# Redesigning a minibinder against N-formylglutamate amidohydrolase

The target was N-formylglutamate amidohydrolase from Pseudomonadota.

Target sequence: MMTVIDDDYAENTKQVATLVNPQATSPILLVCEHASNFIPSEYKALGLSDDDQASHIAWDPGALGLSHHLADMLDARLVHSNVSRLIYDCNRPPEALDAMPASSEGRAIPGNQVIDEDERARRVARFYDPFKSLLSDVLASMSDKPVLVTIHSFTPIYRGQARDVEFGILHDSDQRLADLMLEHASRHTTLKVMRNEPYGPQHGVTHTLRQHGLENGYLNVMLEFSNALLHTDIAQKEIAEMIAALLRDVLGKLHKGEVAA

Starting binder sequence: MISAENREVARELKEAEVLMAAALEEALETGDPERLLERMRAIRDRYADSPVRPEELTAALRDVAAQMPDIVDELKRRGFRDFG

The two are predicted to dock like this:
Amino acid sequence: MMTVIDDDYAENTKQVATLVNPQATSPILLVCEHASNFIPSEYKALGLSDDDQASHIAWDPGALGLSHHLADMLDARLVHSNVSRLIYDCNRPPEALDAMPASSEGRAIPGNQVIDEDERARRVARFYDPFKSLLSDVLASMSDKPVLVTIHSFTPIYRGQARDVEFGILHDSDQRLADLMLEHASRHTTLKVMRNEPYGPQHGVTHTLRQHGLENGYLNVMLEFSNALLHTDIAQKEIAEMIAALLRDVLGKLHKGEVAA
Amino acid sequence: MISAENREVARELKEAEVLMAAALEEALETGDPERLLERMRAIRDRYADSPVRPEELTAALRDVAAQMPDIVDELKRRGFRDFG
């Protein structure tokens, strides 16, 4: 009997996206688009130093660990990307100039200075399309109305200036979930919580929310944490406990509102 | 709930990042890479008794450098290698 090489032949190659906890019971779907700083070896680190590859420009430090803890606590599915946002930012559509950025925070990305049409199409097909399809397939498999929650981290300073925000609750045009989370956050945390900080829809950061949440009519929100809060497994778990409590509180209120109406 | 220790570590990492940004600006103004190394040692010494681990501090300082590429590139042209 010969071993059949099939869809899981990718076990010998790196998967570009992962579904965690596929048998979860929660209506919440967690997404972490900037989970990894991995750059496939054929891209020769995009010409970046080891320090730049390790830094926040390449990924969201601590966000994946936070996402795993939250998935466990909520019994929720988690979808995450497995390549650096510098290869392809899965939170950007293929037509966006910054889906394969030529620069990040003033740093030129040498491997992205000249990307011809064939290479753009290759990265879309290899990195974006599988992530999008996995996310779409998972959402379609959920019998209950999904609640889409994306998880991100940010640096506590920007260009030498401290940011006040510690916990950003971000949204596009659908603010139903964000409004309730903002209204009730003070019962669950003393962190500095702010709407659409440090980023908002004007910065182009809500693509996943629009494509998978808004277009399907699903509740959705994007959560941003200072990465200084996510520096250890224990710190990530503490943040996850707070988010889990806040989400349970808010979703319970939405359910009561639906019944009353 | 977020423990007092985790809140303090987060505050200290943010403070360290502010100090590093200032150190990079000073090194550019003075043109003295040894002064930058002195400032980086002082930052590490400042947090020696903190629950902040050395690798977490290094990662925070690296993130600051990633945001200030013009300064970092100029210091590298003057012989500064990395943040360590």
């Amino acid at each position: 009997m010969m071993t059949v090489i099939d869809d899981d032949y990718a076990e010998n190659t790196k998967q570009v996206a992962t579904l965690v906890n596929p048998q979860a019971t929660s209506p919440i779907l967690l997404v972490c688009e900037h989970a990894s700083n991995f750059i496939p070896s054929e891209y020769k680190a995009l010409g970046l130093s080891d320090d730049d590859q390790a830094s926040h420009i390449a990924w969201d430090p601590g966000a994946l660990g936070l996402s795993h803890h939250l998935a466990d606590m909520l019994d929720a599915r988690l979808v995450h990307s497995n390549v650096s946002r510098l290869i392809y930012d899965c939170n950007r559509p293929p037509e966006a100039l910054d889906a394969m950025p030529a620069s990040s925070e003033g740093r030129a990305i040498p491997g992205n200075q000249v990307i011809d049409e064939d290479e753009r199409a290759r990265r879309v097909a290899r990195f974006y399309d599988p992530f999008k399809s996995l996310l779409s397939d998972v959402l379609a498999s959920m019998s209950d109305k999904p609640v889409l929650v994306t998880i991100h981290s940010f640096t506590p300073i920007y260009r030498g200036q401290a940011r006040d925000v510690e916990f950003g609750i971000l949204h596009d045009s659908d603010q139903r979930l964000a409004d309730l989370m903002l209204e009730h956050a003070s019962r669950h945390t003393t962190l500095k919580v702010m709407r659409n900080e440090p980023y908002g829809p004007q910065h182009g950061v809500t693509h996943t929310l629009r494509q998978h949440g808004l277009e399907n009519g699903y509740l959705n929100v994007m959560l941003e944490f200072s990465n200084a809060l996510l520096h250890t497994d224990i710190a990530q778990k503490e943040i996850a406990e707070m988010i889990a409590a806040l989400l349970r509180d808010v979703l319970g209120k939405l359910h009561k509102g639906e019944v009353a109406a | 709930m977020i423990s007092a220790e985790n809140r303090e570590v987060a505050r200290e990492l943010k403070e360290a990042e502010v100090l590093m940004a200032a150190a990079l600006e000073e090194a550019l103004e003075t043109g003295d890479p040894e002064r930058l190394l002195e400032r980086m040692r002082a930052i590490r010494d400042r947090y020696a008794d903190s629950p902040v681990r050395p690798e977490e501090l290094t990662a925070a300082l690296r993130d600051v450098a990633a945001q200030m590429p013009d300064i970092v590139d100029e210091l590298k042209r003057r012989g500064f290698r990395d943040f360590g």

All structures and binding outcomes here were predicted from modeled complexes, and none was measured.

## Round 1

The binder's Met1 was changed to Glu and Lys14 to Phe. Met1 had only grazed the target's His188 and Glu238, while Lys14 lay against its Pro156 and Ala162 and hydrogen-bonded to the Arg163 backbone.

When the pair entered the starting design, predicted binding was greatly weakened. Glu1 bonded to the target's Thr189 backbone, and Phe14 kept the packing but lost the hydrogen bond. Despite some gains elsewhere, the binder's Ala10 and Leu13 left the target's Ala228. A ring cannot replace lysine's amino group, which may have mattered, though either change could have been responsible.

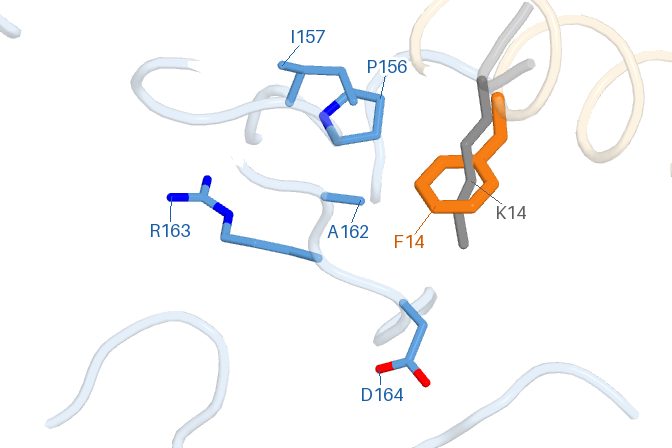
Lys14 to Phe near the target's Pro156, Ala162 and Arg163, with the old side chain gray, the new one orange and target residues blue. In every panel, a dashed line is a polar contact in that particular model; the description keeps to bonds found in a majority of the models.

## Round 2

The binder's Gln67, in helix 3, was changed to Tyr. It had rested on the target's His56 and hydrogen-bonded to Thr155 and the backbones of Ile157 and Arg159.

Carrying Tyr67, the modeled complex appeared far less stable than the running best. The ring touched the target's His56 and Thr155 but made none of those bonds. Glutamine's amide both donates and accepts hydrogen bonds, and probably fitted this loop as a rigid ring could not.

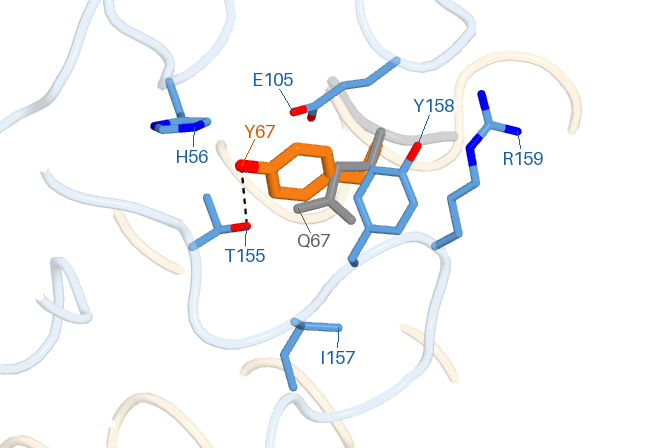
Gln67 to Tyr among the target's His56, Thr155, Ile157 and Arg159.

## Round 3

The binder took Val9 to Ala, Asp63 to Tyr and Gln67 to Glu. Val9 had touched the target's His231, Asp63 had met Ser55 and hydrogen-bonded to His56, and Gln67 had held the loop around Ile157.

With these introduced, what we saw predicted was much looser binding. No reliable pose emerged. Disturbing both polar anchors of helix 3 was a plausible cause.

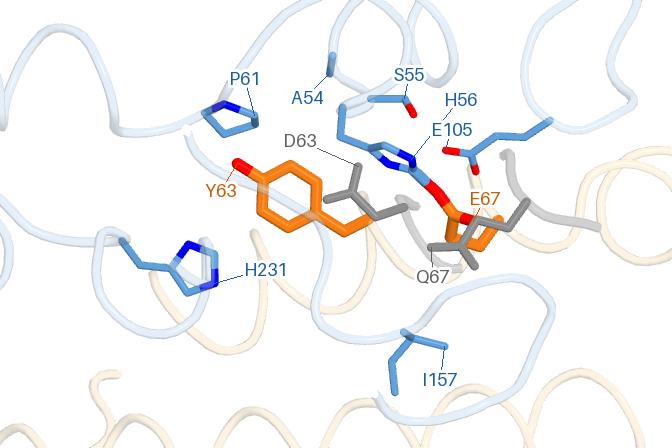
Gln67 to Glu and Asp63 to Tyr near the target's Ser55, His56 and Ile157.

## Round 4

Next came Val9 to Ile, Val18 to Ser and Val72 to Ala in the binder. Val9 sat on the target's His231, Val18 brushed Ile157 and Ala162, and Val72 brushed Arg107.

When these entered the running best, predicted binding improved, and all were carried forward. Ile9 and Ala72 made no consistent contact, and Ser18 only skimmed the target's Ile157. Elsewhere, the binder's Glu17 took over from Gln67 in bonding to the target's Thr155, and the binder's Asn6 and Ala66 met the target's Glu238 and Ile57, respectively, while some other packing lapsed. A small resettling seemed likelier than a direct gain from any one change.

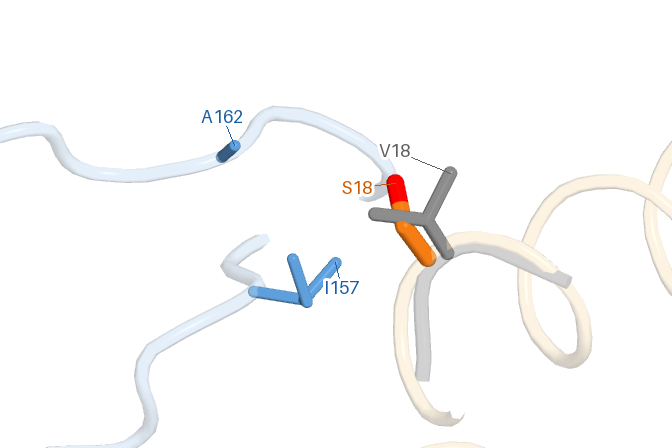
Val18 to Ser beside the target's Ile157 and Ala162.

## Round 5

The binder's Ala21, in helix 1, was changed to Lys. It had been just within reach of the target's Ile157 and Gly160.

Carrying Lys21, the complex appeared much less stable in the prediction. The lysine pressed on the target's Gly160, and the bond from the binder's Glu17 to the target's Thr155 disappeared. The longer side chain may have pushed helix and loop out of register.

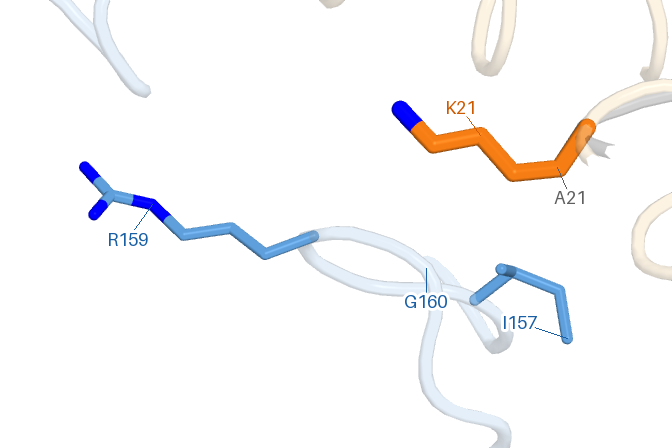
Ala21 to Lys by the target's Ile157, Arg159 and Gly160.

## Round 6

The binder's Lys14 was changed to Glu and Asp63 to Gly. Lys14 had engaged the target's Pro156 and Arg163 backbone, and Asp63 had hydrogen-bonded to His56 and Asn227.

With both introduced, the model gave far looser binding and no trustworthy placement. Glutamate cannot donate a hydrogen bond to a backbone carbonyl, and glycine removes the side chain while destabilizing helices. Either might have sufficed.

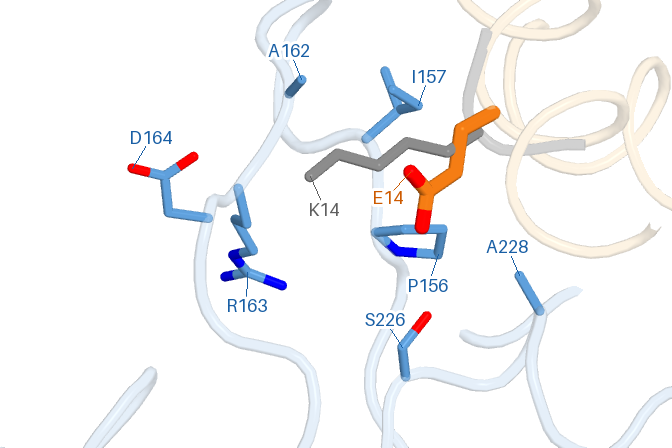
Lys14 to Glu near the target's Pro156, Arg163 and Asp164.

## Round 7

This round combined Ser3 to Gly, Lys14 to Arg and Lys76 to Glu in the binder. Ser3 had hydrogen-bonded to the target's Glu238, Lys14 to the Arg163 backbone, and Lys76 had formed a salt bridge with Asp51.

When they entered the running best, predicted binding was severely weakened, with no convincing pose. Arg14 kept the positive charge, but Gly3 lacked the hydroxyl and Glu76 would have faced a like charge, so arginine could not be judged separately.

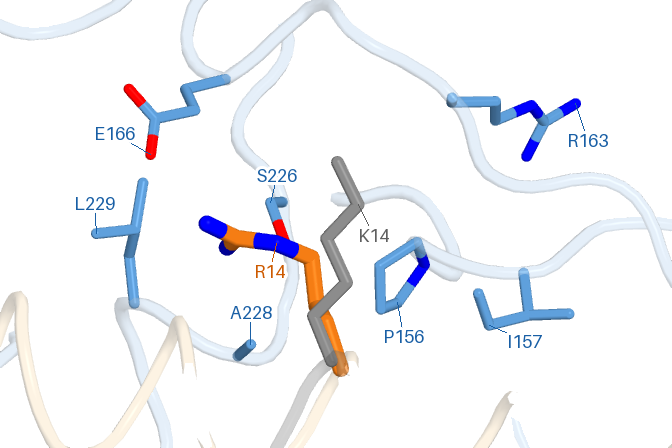
Lys14 to Arg, laid onto the earlier pose, near the target's Pro156, Arg163 and Glu166.

## Round 8

The binder took Ile2 to Trp, Lys14 to His and Gln67 to Glu. Ile2 had nestled against the target's Leu191, Glu238 and Ile239, while Lys14 and Gln67 bonded to the backbone at Arg163 and Arg159, respectively.

Carrying these, the modeled complex appeared far less stable, and its arrangement was uncertain. Tryptophan may have been too bulky and histidine too short, while glutamate lacked glutamine's hydrogen-bond donor.

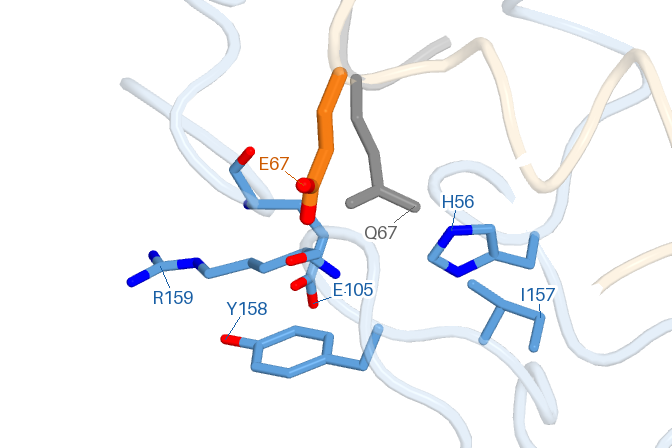
Gln67 to Glu near the target's His56, Glu105 and Arg159.

## Round 9

The binder's Met68 was changed to Gln and Gly79 to Val. Neither had been in regular contact with the target.

With these introduced, we saw tighter predicted binding, and both were kept. The new residues also stayed clear of the target. The binder's Phe80 now met the target's Asp51, and its Lys14 regained the target's Ala162. The binder's Lys76, however, lost its salt bridge and approached the target's similarly charged Arg107. Replacing glycine may have steadied helix 4, but the contacts offered no clear explanation.

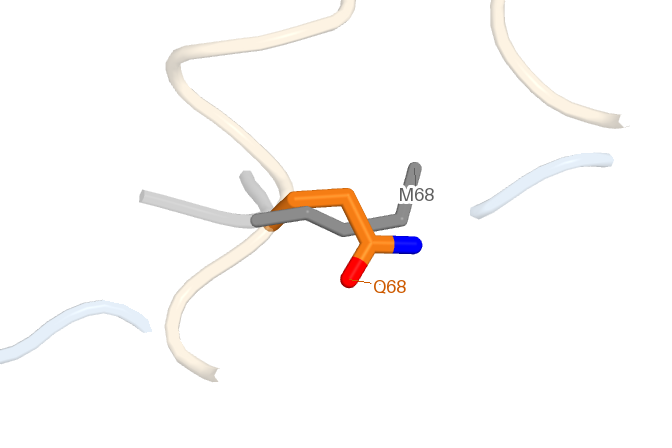
Met68 to Gln, with no target residue close enough to draw.

## Round 10

The binder's Leu24, a helix 1 residue with no lasting target contact, was changed to Phe.

When Phe24 entered the running best, predicted binding improved, and the change was retained. The ring did not engage the target either, and the only gain was the binder's Pro69 against the target's Gly106. Better packing within the binder was a possible, unproven reason.

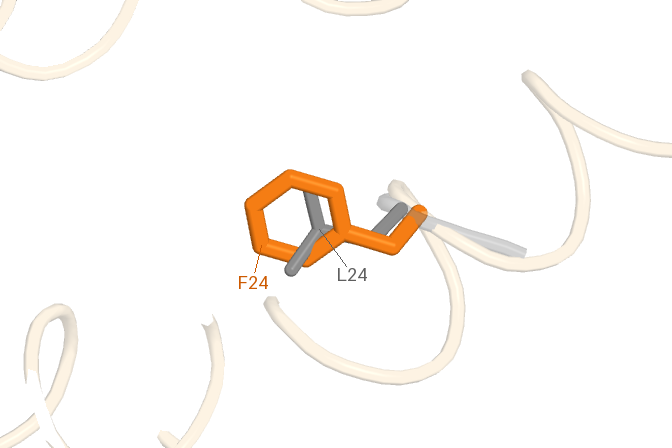
Leu24 to Phe, with no target residue within drawing range.

## Round 11

The binder's Leu13, which lay against the target's Ala228 and His231, was changed to Asn.

Carrying Asn13, the complex was predicted to be far less stable, and no dependable pose remained. Asparagine is similar in size but polar and less suited to helices, so this patch probably needed a hydrophobic partner.

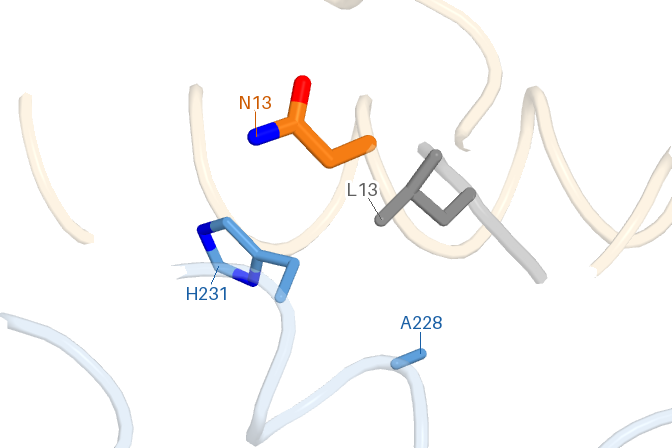
Leu13 to Asn, overlaid on the earlier pose, beside the target's Ala228 and His231.

## Round 12

The binder took Arg7 to Glu, Ser18 to Tyr and Ala66 to Tyr. Arg7 had salt-bridged to the target's Glu166, bonded to Thr190 and rested on Leu191. Ser18 had touched the target's Ile157, and Ala66 had touched Ile57 and bonded through its backbone to Arg107.

With all three introduced, the prediction was much looser binding, without a credible pose. Charge repulsion from the target's Glu166 and crowding by either tyrosine were all plausible causes.

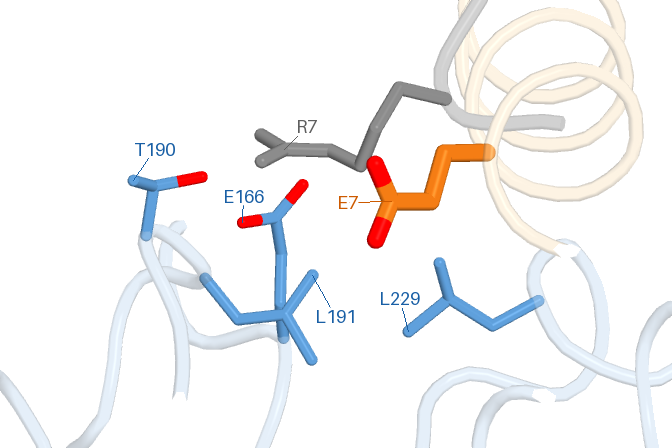
Arg7 to Glu, placed on the earlier pose, near the target's Glu166, Thr190 and Leu191.

## Round 13

The binder's changes were Ile2 to Val, Ser18 to Asp and Gln67 to Tyr. Ile2 had spanned the target's Leu191, Glu238 and Ile239, Ser18 had touched Ile157, and Gln67 had bonded to the Ile157 and Arg159 backbones.

When these entered the running best, computed binding was greatly weakened. On the target, Val2 reached only Leu191, and Asp18 stayed on Ile157. Tyr67 bonded to the target's Glu105 and met Tyr158, but lost the backbone bonds. As in round 2, that loss probably contributed.

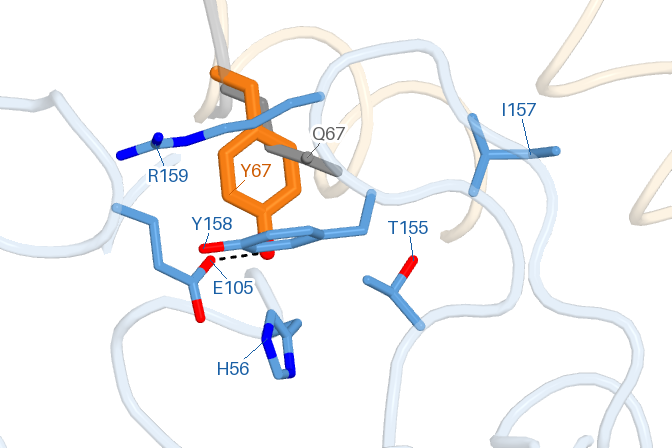
Gln67 to Tyr near the target's Glu105, Ile157, Tyr158 and Arg159.

## Round 14

The binder took Arg7 to Gln, Arg53 to Leu and Arg62 to Glu. Arg7 and Arg62 had salt-bridged to the target's Glu166 and Asp51, respectively, while Arg53 only skirted His231 and Thr232.

Carrying these, the modeled complex appeared much less stable and had no well-defined pose. Removing both salt bridges, and setting an acid opposite the target's Asp51, was the likely cost.

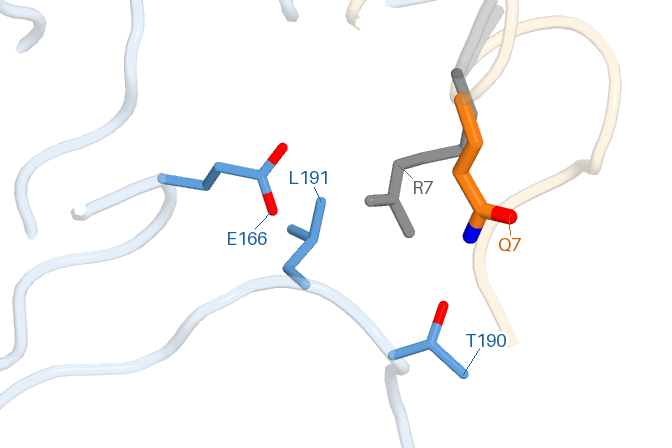
Arg7 to Gln, superposed on the earlier pose, near the target's Glu166, Thr190 and Leu191.

## Round 15

The binder's Lys14 was changed to Leu, Glu17 to Ser and Ala66 to Ile. Lys14 and Glu17 had covered the target's Pro156 and Ile157, bonding to the Arg163 backbone and Thr155, respectively. Ala66 had met the target's Ile57 and Arg107.

With these introduced, we saw far looser predicted binding. Leu14 and Ser17 kept some packing but lost both hydrogen bonds. Ile66 spread onto the target's Asp52 and Ser55 but lost the backbone bond to Arg107. Added nonpolar contact apparently did not compensate.

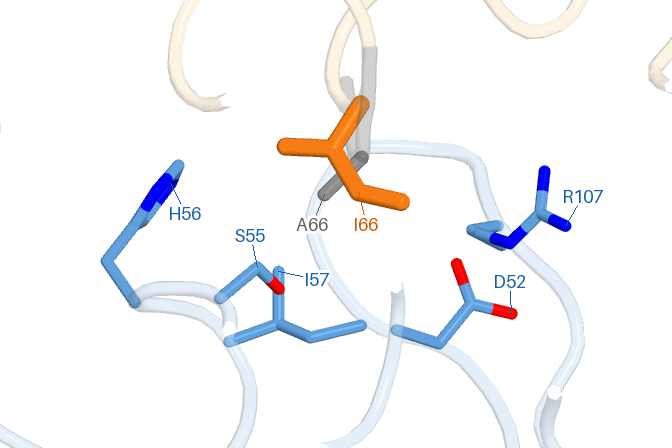
Ala66 to Ile among the target's Asp52, Ser55, Ile57 and Arg107.

## Round 16

The binder's Ser3 was changed to Tyr and Leu13 to Gly. Ser3 had held the target's Glu238 through backbone and side chain, and Leu13 had covered Ala228 and His231.

When the pair entered the running best, predicted binding was sharply weakened, leaving no reliable pose. Losing leucine could alone have explained this, given round 11, so the effect of Tyr3 remained unclear.

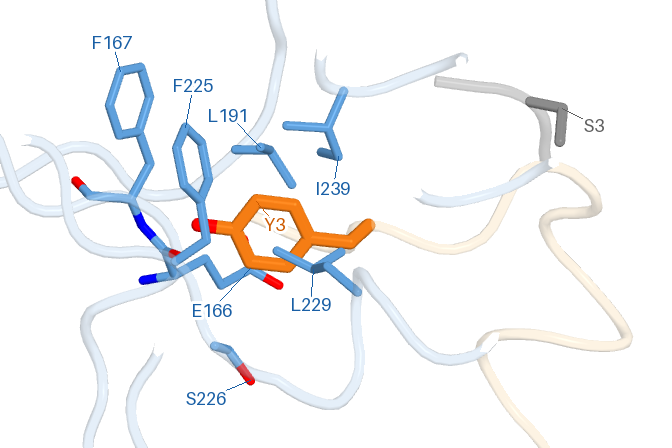
Ser3 to Tyr, laid onto the earlier pose, near the target's Glu166, Leu191 and Ile239.

## The final design

The best design came from round 10 and carried Val9 to Ile, Val18 to Ser, Leu24 to Phe, Met68 to Gln, Val72 to Ala and Gly79 to Val. It was predicted to bind far better than the start, with a confidently modeled interface in which Ile9 touched the target's His231 and Ser18 its Ile157.

Final binder sequence: MISAENREIARELKEAESLMAAAFEEALETGDPERLLERMRAIRDRYADSPVRPEELTAALRDVAAQQPDIADELKRRVFRDFG

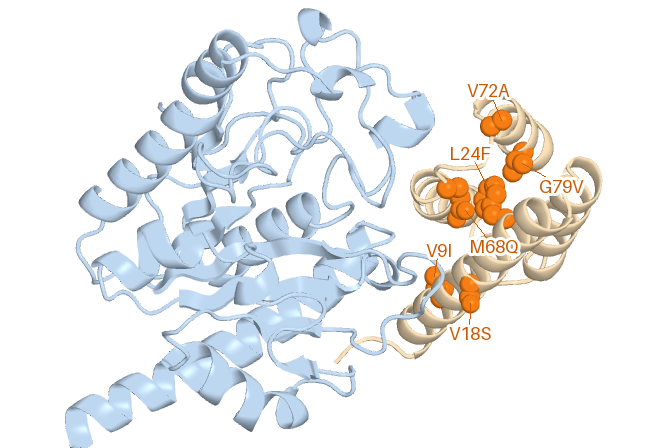
The final complex, with the target pale blue, the binder pale orange and side chains differing from the start as orange spheres.

## What this target wants

The predictions most clearly favored, through single changes, a hydrophobic Leu13 against the target's Ala228 and His231, a Gln67 amide against the backbone of its Ile157 and Arg159, and a small Ala21 beside its Gly160.

Less directly, since these were only changed in combination, they favored Lys14, Glu17 and Asp63 as hydrogen-bond partners for the target's Arg163 backbone, Thr155 and His56, respectively. The same held for positive Arg7 and Arg62 opposite the target's Glu166 and Asp51, branched Ile2 on its Leu191 and Ile239, small polar Ser3 at its Glu238, and compact Ala66 at its Ile57.

The predictions argued against trading those hydrogen bonds for bulk, reversing the salt-bridge charges or crowding the target's loop around Ile157. They favored keeping the anchors and refining the rim and body of the binder, where every retained change lay.